Engineer: Which surface of the target does this antibody Fv cover?

Analyst: It lies across a strand and the histidine-bearing loop that follows, reaching neighbouring strands, loops and helices with charged and aromatic side chains. The target is phosphoribosylglycinamide formyltransferase from Myxococcota, possibly just one domain. Every verdict on binding comes from assessing predicted structures, so neither structures nor outcomes are measured.

Engineer: The target sequence is: MSDDLLGRVRAIIEALPETSEKLSHGSPTWWGGKRTFATFHSGSYDEGRPGVWIKLPEGAQEDLIATDPDRFYRPKYLGHKGWVGVRLVPRANWAEVESLLVEGYTTVAPKRALDQLK

The starting antibody, numbered sequentially along each chain, is: VH: QVQLVESGGGVVRPGRSLRLSCAASGFTYDSYQNNWVRQAPGKGLEWVAYILSYGGKKYYRDSVKGRFTISRDDSKNTLYLQMNSLRTEDTAVYYCAREYVKKSSPGSEPEPNYVWGLGTTVTVSS VL: DIVMTQSPLSLSVTPGEPASISCRSSQSLDDDSDIILLDWYLQKPGHSPQLLIYLVSIRASGVPDRFSGSGSGTEYTLKISRVEAEDVGVYYCMQDGPRSSTFGQGTKLEIK

This is the structural model for those sequences.
């Protein structure tokens, strides 16, 4: 059921310490502490394909897109800041999505929150 | 046609309580964010609190934290603000405001919608 | 919380002329987050507020293209290329944070 893609992303993020969620003009958006690291899009910026945009370390966007342009793309507005778009259809690799979300979180979260992760 | 109607305002003395309600009509979905925003006489807008439609997470401005409680009743499609230990500084018109997105066709941009009520007046004076 | 300071607080404009409203944040909105949740609202006399611009520069549905937003860091601007009579009201900037929101104090726009 593709209708619960947001619910699965949300469940992954809610397991992380000191996260917040706010609806940003139609797109659920998450902070790790004071900084954003993820936002969910139902498909408006990727030909109707739902995805999650994740802030990742420098170079990761380009590497992921080069490895698999069917699953990874440069998102509108945030792509120039190193964010990567992760398509969740037709087939999401949820272990990979979780790994990327955790990596995005660790890029922005305060040290105190990161210490709780372990 | 989405509408929000606030009620429960009134004149009370400091230290008393009021409960504001915001009834929503015309909504056919559950994914939304609900806000209370206030405007003191002759002053600007001031955000008070919000609650998400899912998960029930609640957030408050610091000056009302511990005194105000935002809540919702999905069966009545109603948002509440319980205001305890009221102070003269809480005197304002209180608006409810809701952000929501109409589900759209694949490939189209989402269309965020904001709807605000007309407000209900709270006066805290001795 | 972040303090949002608008200037000018009052503006009187001849119809057809441009207007510009500034909003300054007490700390950089870029430094804390790549997503800048900065909105502009108009409250017309006797009405509830309406969204004009979100995410710094994106016009809300139904907002005329004479309205534009820009900015970065601590400085954000709303511009109206040609003011019309229906543009009268109080303009607010607002920033959204992870746990709170903050409005500027407002800018009253009037027609000369």
């Amino acid at each position: 059921m593709s209708d619960d893609l947001l619910g699965r992303v949300r469940a992954i993020i809610e397991a992380l310490p000191e996260t917040s969620e706010k609806l940003s003009h139609g797109s659920p958006t998450w902070w790790g502490g004071k900084r954003t690291f993820a936002t969910f899009h139902s498909g408006s910026y990727d030909e109707g394909r739902p995805g999650v945009w994740i802030k990742l370390p420098e170079g990761a966007q380009e590497d992921l897109i080069a490895t698999d342009p069917d699953r990874f793309y440069r998102p509108k507005y945030l792509g120039h800041k190193g964010w990567v778009g992760v398509r969740l259809v037709p087939r999401a690799n949820w272990a990979e999505v979780e790994s990327l979300l955790v990596e995005g979180y660790t890029t922005v979260a305060p040290k105190r929150a990161l210490d709780q992760l372990k | 046609q989405v509408q929000l109607v606030e009620s429960g305002g009134g004149v009370v003395r400091p230290g008393r309580s009021l409960r504001l309600s915001c009834a929503a009509s015309g909504f056919t979905y559950d994914s939304y964010q609900n806000n209370w925003v206030r405007q003191a006489p002759g002053k600007g807008l001031e955000w008070v609190a919000y609650i998400l439609s899912y998960g029930g997470k609640k957030y408050y401005r610091d000056s009302v934290k511990g005194r105000f409680t935002i809540s919702r009743d999905d069966s009545k499609n109603t948002l509440y603000l319980q205001m305890n230990s009221l102070r003269t500084e809480d005197t304002a018109v209180y608006y409810c405001a809701r952000e929501y997105v109409k589900k759209s066709s694949p490939g189209s941009e989402p269309e965020p919608n904001y709807v605000w009520g007309l407000g209900t007046t709270v006066t805290v004076s001795s | 919380d972040i303090v949002m300071t608008q200037s000018p607080l009052s503006l009187s404009v001849t119809p057809g002329e441009p207007a510009s409203i500034s909003c300054r944040s007490s700390q950089s909105l870029d430094d804390d987050s790549d997503i800048i949740l900065l909105d502009w609202y108009l409250q017309k006399p006797g009405h509830s507020p309406q969204l004009l611009i979100y995410l710094v520069s994106i016009r809300a549905s139904g907002v005329p293209d004479r309205f534009s937003g820009s900015g970065s860091g601590t400085e954000y601007t709303l511009k109206i290329s040609r003011v019309e009579a229906e543009d009268v009201g109080v303009y607010y900037c607002m920033q959204d944070g992870p746990r709170s929101s903050t409005f500027g104090q407002g800018t009253k726009l009037e027609i000369k």

Residues marked heavy or light are the antibody's, and the reference is the best design so far. What does heavy Ser108Gly do?

Analyst: Predicted affinity stays about level. Neither serine nor glycine holds a lasting target contact at this CDR-H3 position, though light Leu37 now rests against target Ser24. The start remains the reference.

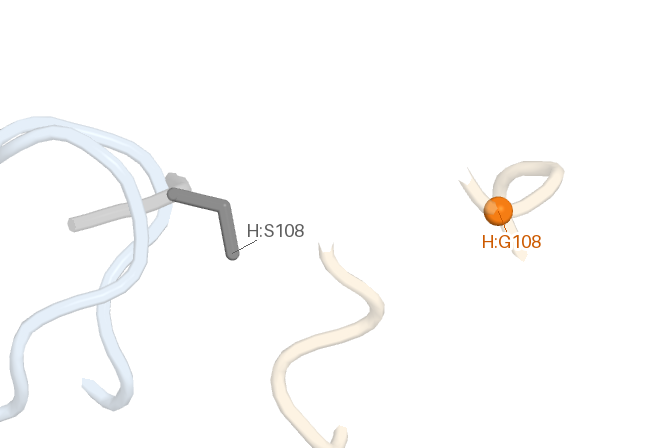
Heavy Ser108Gly has no target residue near enough to draw; close-ups show old side chains gray, new ones orange and target residues blue. Here and below, any dashes link polar atoms that lie close in one sampled model; the description keeps to bonds found in a majority of the models.

Engineer: And light Ser57Pro, in CDR-L2?

Analyst: It is predicted to be harmless, but brings no gain and is left out. Proline restricts the backbone at a position where neither residue engages the target. Elsewhere, light Ser33 stops packing against target Thr36.

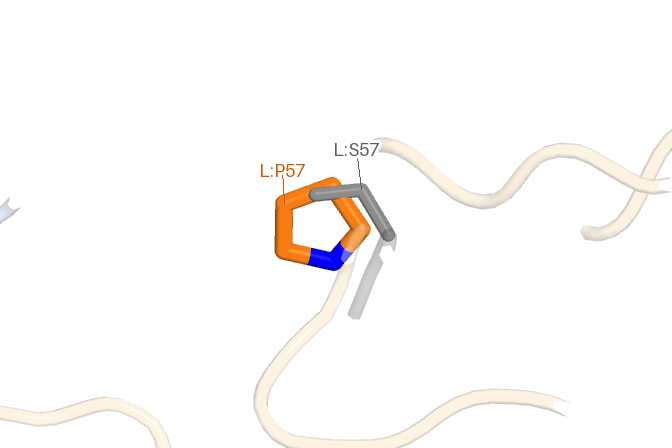
Light Ser57Pro is shown with no target residue in range.

Engineer: How about heavy Tyr59His with light Leu55Tyr?

Analyst: That candidate underperforms in silico. In CDR-H2, histidine loses tyrosine's faint touch on target Ser20. In CDR-L2, the new tyrosine hydrogen-bonds to target Ser24, which leucine only grazed. However, hydrogen bonds disappear between light Ser33 and target Thr36's backbone, and between light Ser100's backbone and target Lys22, perhaps outweighing that gain.

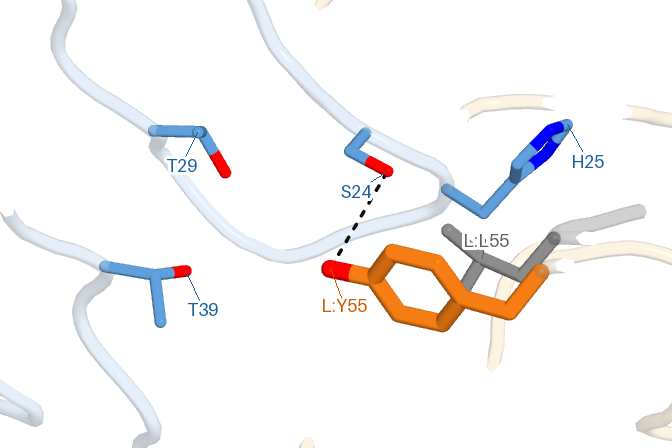
Light Leu55Tyr appears with target Ser24, His25, Thr29 and Thr39.

Engineer: What happens with heavy Glu99Phe, in CDR-H3?

Analyst: The modelled interaction gets weaker. Glutamate packs against target Leu23 and His25 and hydrogen-bonds to the backbone of His25 and Gly26. Phenylalanine keeps only the Leu23 contact. Its ring cannot replace a carboxylate as a partner for that loop's backbone, which probably explains the loss.

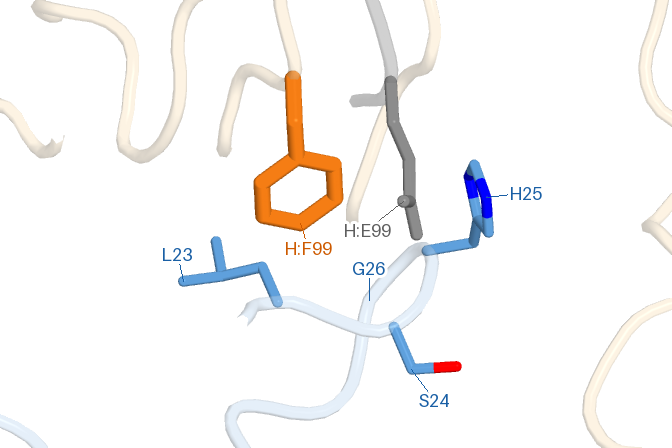
Heavy Glu99Phe is shown beside target Leu23, Ser24, His25 and Gly26.

Engineer: What about heavy Glu99Leu with light Asp34Ile and Ile35Asp?

Analyst: Predicted affinity falls sharply, and the pose shifts. Heavy Leu99 also lacks the bonds to the target loop. In CDR-L1, light Ile34 gives up aspartate's salt bridge to target Lys55 and hydrogen bonds to Lys81 and Trp83, touching Leu78 instead. Light Asp35 bonds to target Ser24 but abandons isoleucine's packing against Thr36, Thr39, Leu78 and Trp83. That partly hydrophobic patch plausibly suits a charge poorly, though no single swap can be blamed.

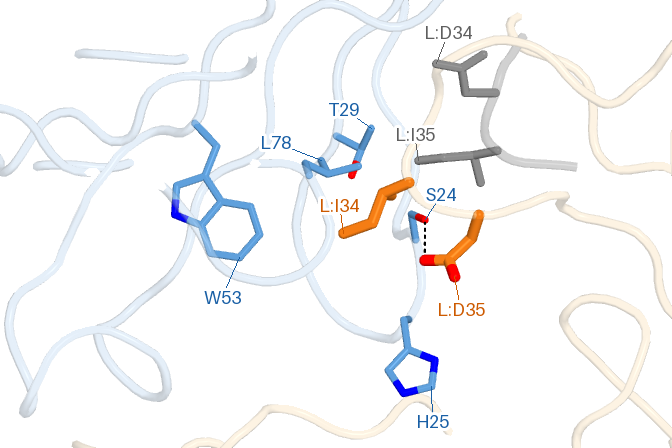
Light Asp34Ile and Ile35Asp appear with target Ser24, His25, Thr29, Trp53 and Leu78.

Engineer: And heavy Glu99Asp with light Ile35Met?

Analyst: This pair outperforms the reference in silico and replaces it. Heavy Asp99 preserves glutamate's packing and backbone bonds with a shorter side chain. Light Met35 keeps isoleucine's partners and also reaches target Thr29, as a longer, flexible side chain might. Either swap, or both, could be responsible.

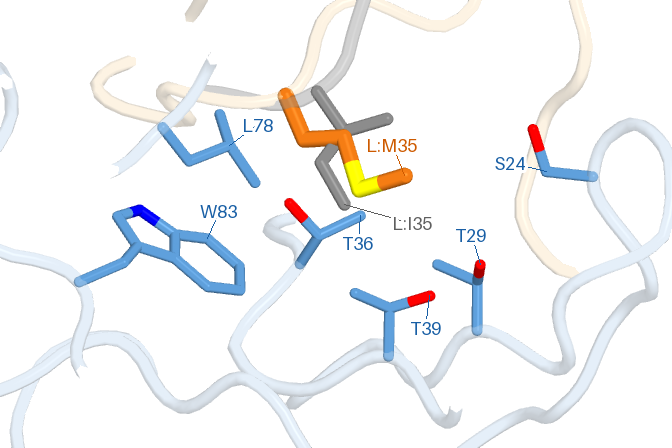
Light Ile35Met is shown among target Thr29, Thr36, Thr39, Leu78 and Trp83.

Engineer: How does heavy Asn113Tyr fare?

Analyst: It is disfavored by the calculation. Neither residue at this CDR-H3 position consistently meets the target. Light Met35 loses its packing against target Thr39, but the contacts offer no clear explanation.

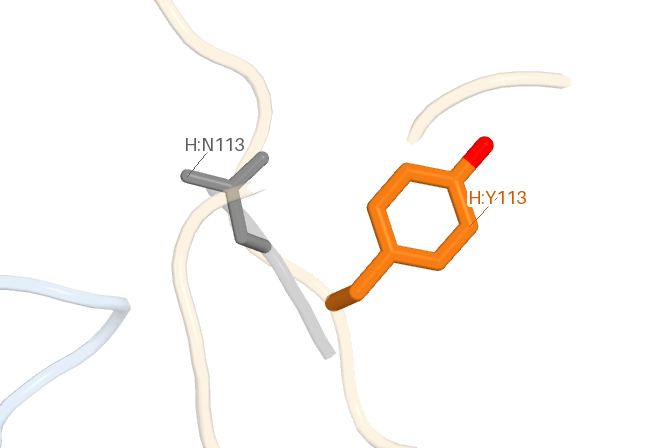
Heavy Asn113Tyr is shown without any nearby target residue.

Engineer: What do heavy Glu109Asp and light Asp96Thr do together?

Analyst: The combination is predicted to be harmful. Heavy 109, in CDR-H3, trades a salt bridge with target Lys76 for packing against Ser44. Light 96, in CDR-L3, still touches target Lys22, but neutral threonine cannot keep their salt bridge. Losing either charge pair could account for the decline.

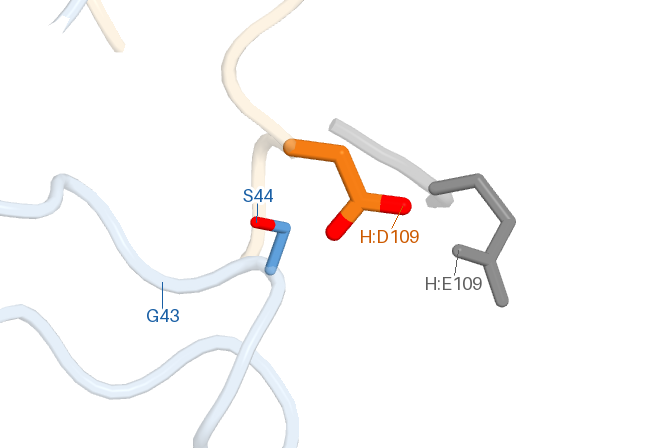
Heavy Glu109Asp appears beside target Gly43 and Ser44.

Engineer: And heavy Ser104Arg with light Asp32Gly and Gly97Tyr?

Analyst: Predicted affinity falls. Heavy 104 only skims the target before and after, while light Gly32 forfeits aspartate's salt bridge to target Arg35. Light Tyr97 brushes target Trp31 and loses glycine's backbone hydrogen bond to Lys22. Light Ser100 and Ser101 release that lysine too. Tyrosine's bulk may disturb CDR-L3, although its effect is not isolated.

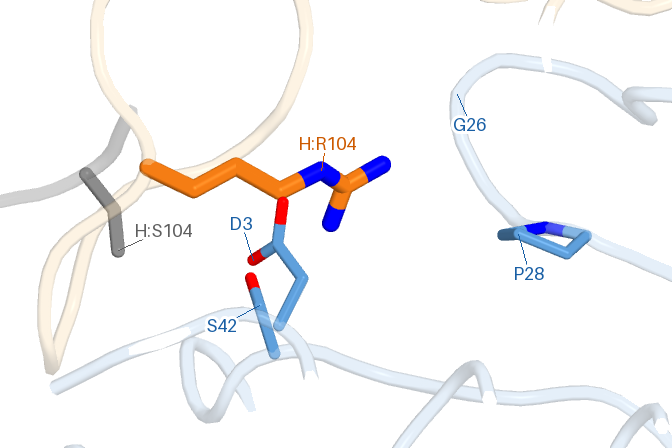
Heavy Ser104Arg is shown with target Asp3, Gly26, Pro28 and Ser42.

Engineer: What about heavy Gln33Leu, Val101Thr and Ser108Tyr?

Analyst: The calculation favors this candidate, and all three swaps enter the reference. In CDR-H1, leucine drops glutamine's packing against target Leu23 and its bond to that residue's backbone, which heavy Tyr50 now bonds instead. Heavy 101 and 108 still merely graze target Gly26 and Ser44, respectively. Light Ser33 exchanges a hydrogen bond to target Thr36 for bonds to Lys55 and Trp83, while light Asp34 loses its Trp83 bond. The benefit may be indirect, and cannot be assigned to one swap.

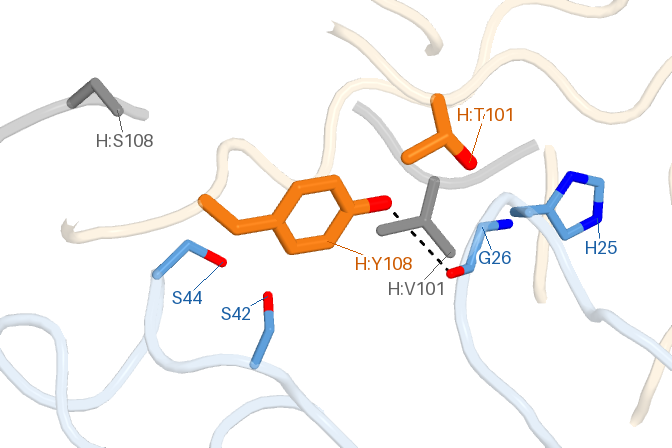
Heavy Ser108Tyr and Val101Thr appear with target His25, Gly26, Ser42 and Ser44.

Engineer: How do light Pro98Val and Ser101Gly fare?

Analyst: They underperform badly in silico. In the reference, light Pro98 lies against target Trp31 and light Ser101 just reaches target Lys22. The candidate cannot be placed reliably, so its contacts are unknown. Removing proline while adding glycine could loosen CDR-L3, but that is conjecture.

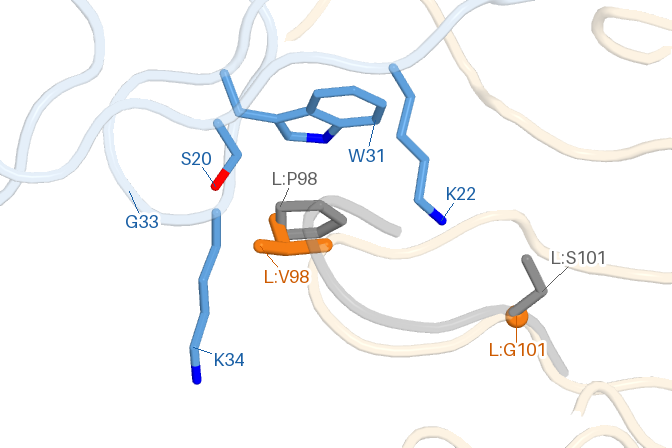
Light Pro98Val and Ser101Gly are overlaid on the earlier pose, near target Ser20, Lys22 and Trp31.

Engineer: And light Ser33Gly?

Analyst: The modelled interaction gets stronger, making this the reference. Glycine loses serine's hydrogen bond to target Lys55 but keeps the backbone bond to Trp83. The backbone of light Asp32 takes over at that lysine, light Asp34 gains packing against target Arg35, and heavy Glu109 meets target Ser44. Glycine's freedom may let CDR-L1 settle more comfortably.

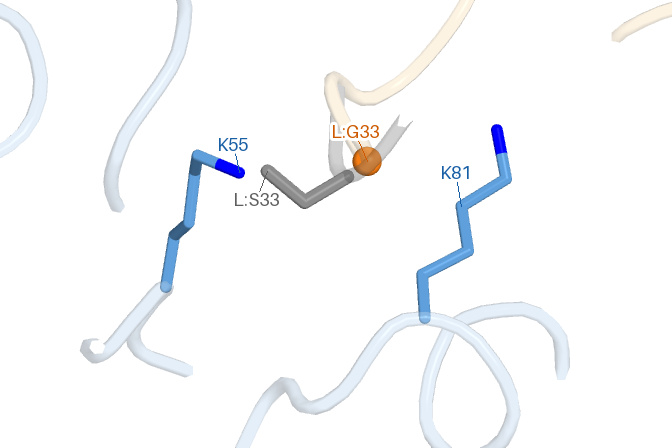
Light Ser33Gly is shown near target Lys55 and Lys81.

Engineer: What comes of heavy Leu52Gln with light Asp34Gly?

Analyst: Predicted affinity hardly moves, so the reference stands. In CDR-H2, glutamine replaces leucine's packing against target Glu21 with a hydrogen bond to its backbone. Light Gly34 loses the packing and salt bridge with target Arg35 but retains its backbone bond to Lys81, and light Met35 regains target Thr29. Gains and losses may cancel, or each may matter little.

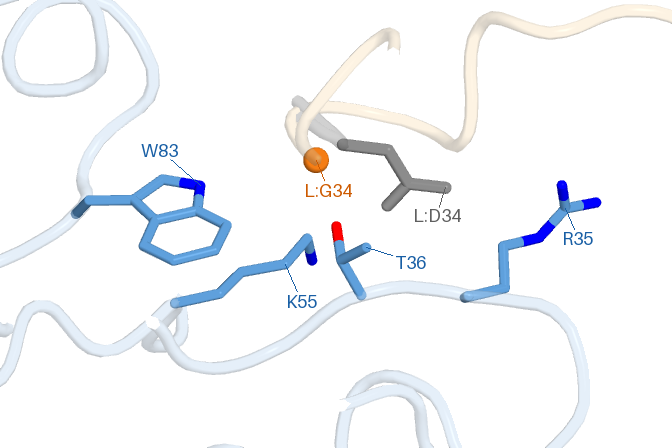
Light Asp34Gly appears with target Arg35, Thr36, Lys55 and Trp83.

Engineer: How about light Met35Phe?

Analyst: That swap is predicted to be harmful. Phenylalanine retains methionine's backbone bond to target Thr36 and packing against Thr36, Leu78 and Trp83, and adds Thr29 and Thr39. The contacts alone do not explain the decline; perhaps a rigid ring fits this patch less easily than an aliphatic chain.

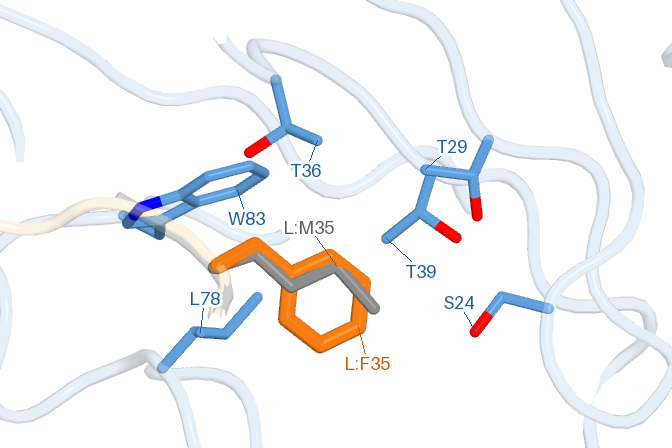
Light Met35Phe is shown among target Thr29, Thr36, Thr39, Leu78 and Trp83.

Engineer: And heavy Thr101Leu?

Analyst: The modelled interaction is essentially unchanged, and threonine stays. It only brushes target Gly26, whereas the longer leucine packs against Pro28, a hydrophobic contact that brings no evident advantage.

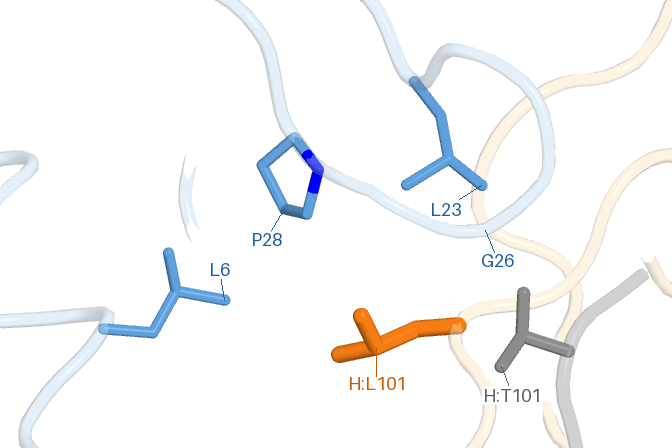
Heavy Thr101Leu appears with target Leu6, Leu23, Gly26 and Pro28.

Engineer: Which design comes out best overall?

Analyst: The one carrying heavy Gln33Leu, Glu99Asp, Val101Thr and Ser108Tyr with light Ser33Gly and Ile35Met. It far outperforms the start in silico, and its interface is predicted with confidence.

Its sequence is: VH: QVQLVESGGGVVRPGRSLRLSCAASGFTYDSYLNNWVRQAPGKGLEWVAYILSYGGKKYYRDSVKGRFTISRDDSKNTLYLQMNSLRTEDTAVYYCARDYTKKSSPGYEPEPNYVWGLGTTVTVSS VL: DIVMTQSPLSLSVTPGEPASISCRSSQSLDDDGDMILLDWYLQKPGHSPQLLIYLVSIRASGVPDRFSGSGSGTEYTLKISRVEAEDVGVYYCMQDGPRSSTFGQGTKLEIK

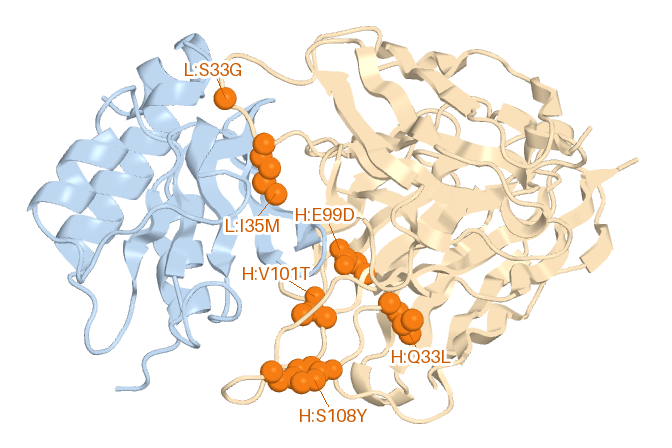
The whole final complex shows the target pale blue and the antibody pale orange, with side chains that differ from the start as orange spheres.

Engineer: So what does this target want from a binder?

Analyst: The predictions favor a carboxylate at heavy 99, facing the backbone of target His25 and Gly26, with heavy Pro112, heavy Tyr114, light Asp39 and light Tyr54 surrounding the histidine. They favor a nonaromatic hydrophobic residue such as methionine at light 35, against target Thr36, Leu78 and Trp83, and glycine at light 33.

In CDR-L3, the preferred models keep light Asp96 and the backbones of light Gly97 and Ser100 on target Lys22, with light Pro98 against target Trp31. Heavy Tyr50 also packs against that lysine and bonds to the backbone of target Leu23.

The calculation disfavors a hydrophobic replacement at heavy 99, phenylalanine at light 35 and tyrosine at heavy 113. Combined swaps also caution against a charge at light 35 and against disturbing CDR-L3. Heavy 101 and 108 appear more tolerant, and added contact alone does not ensure higher predicted affinity.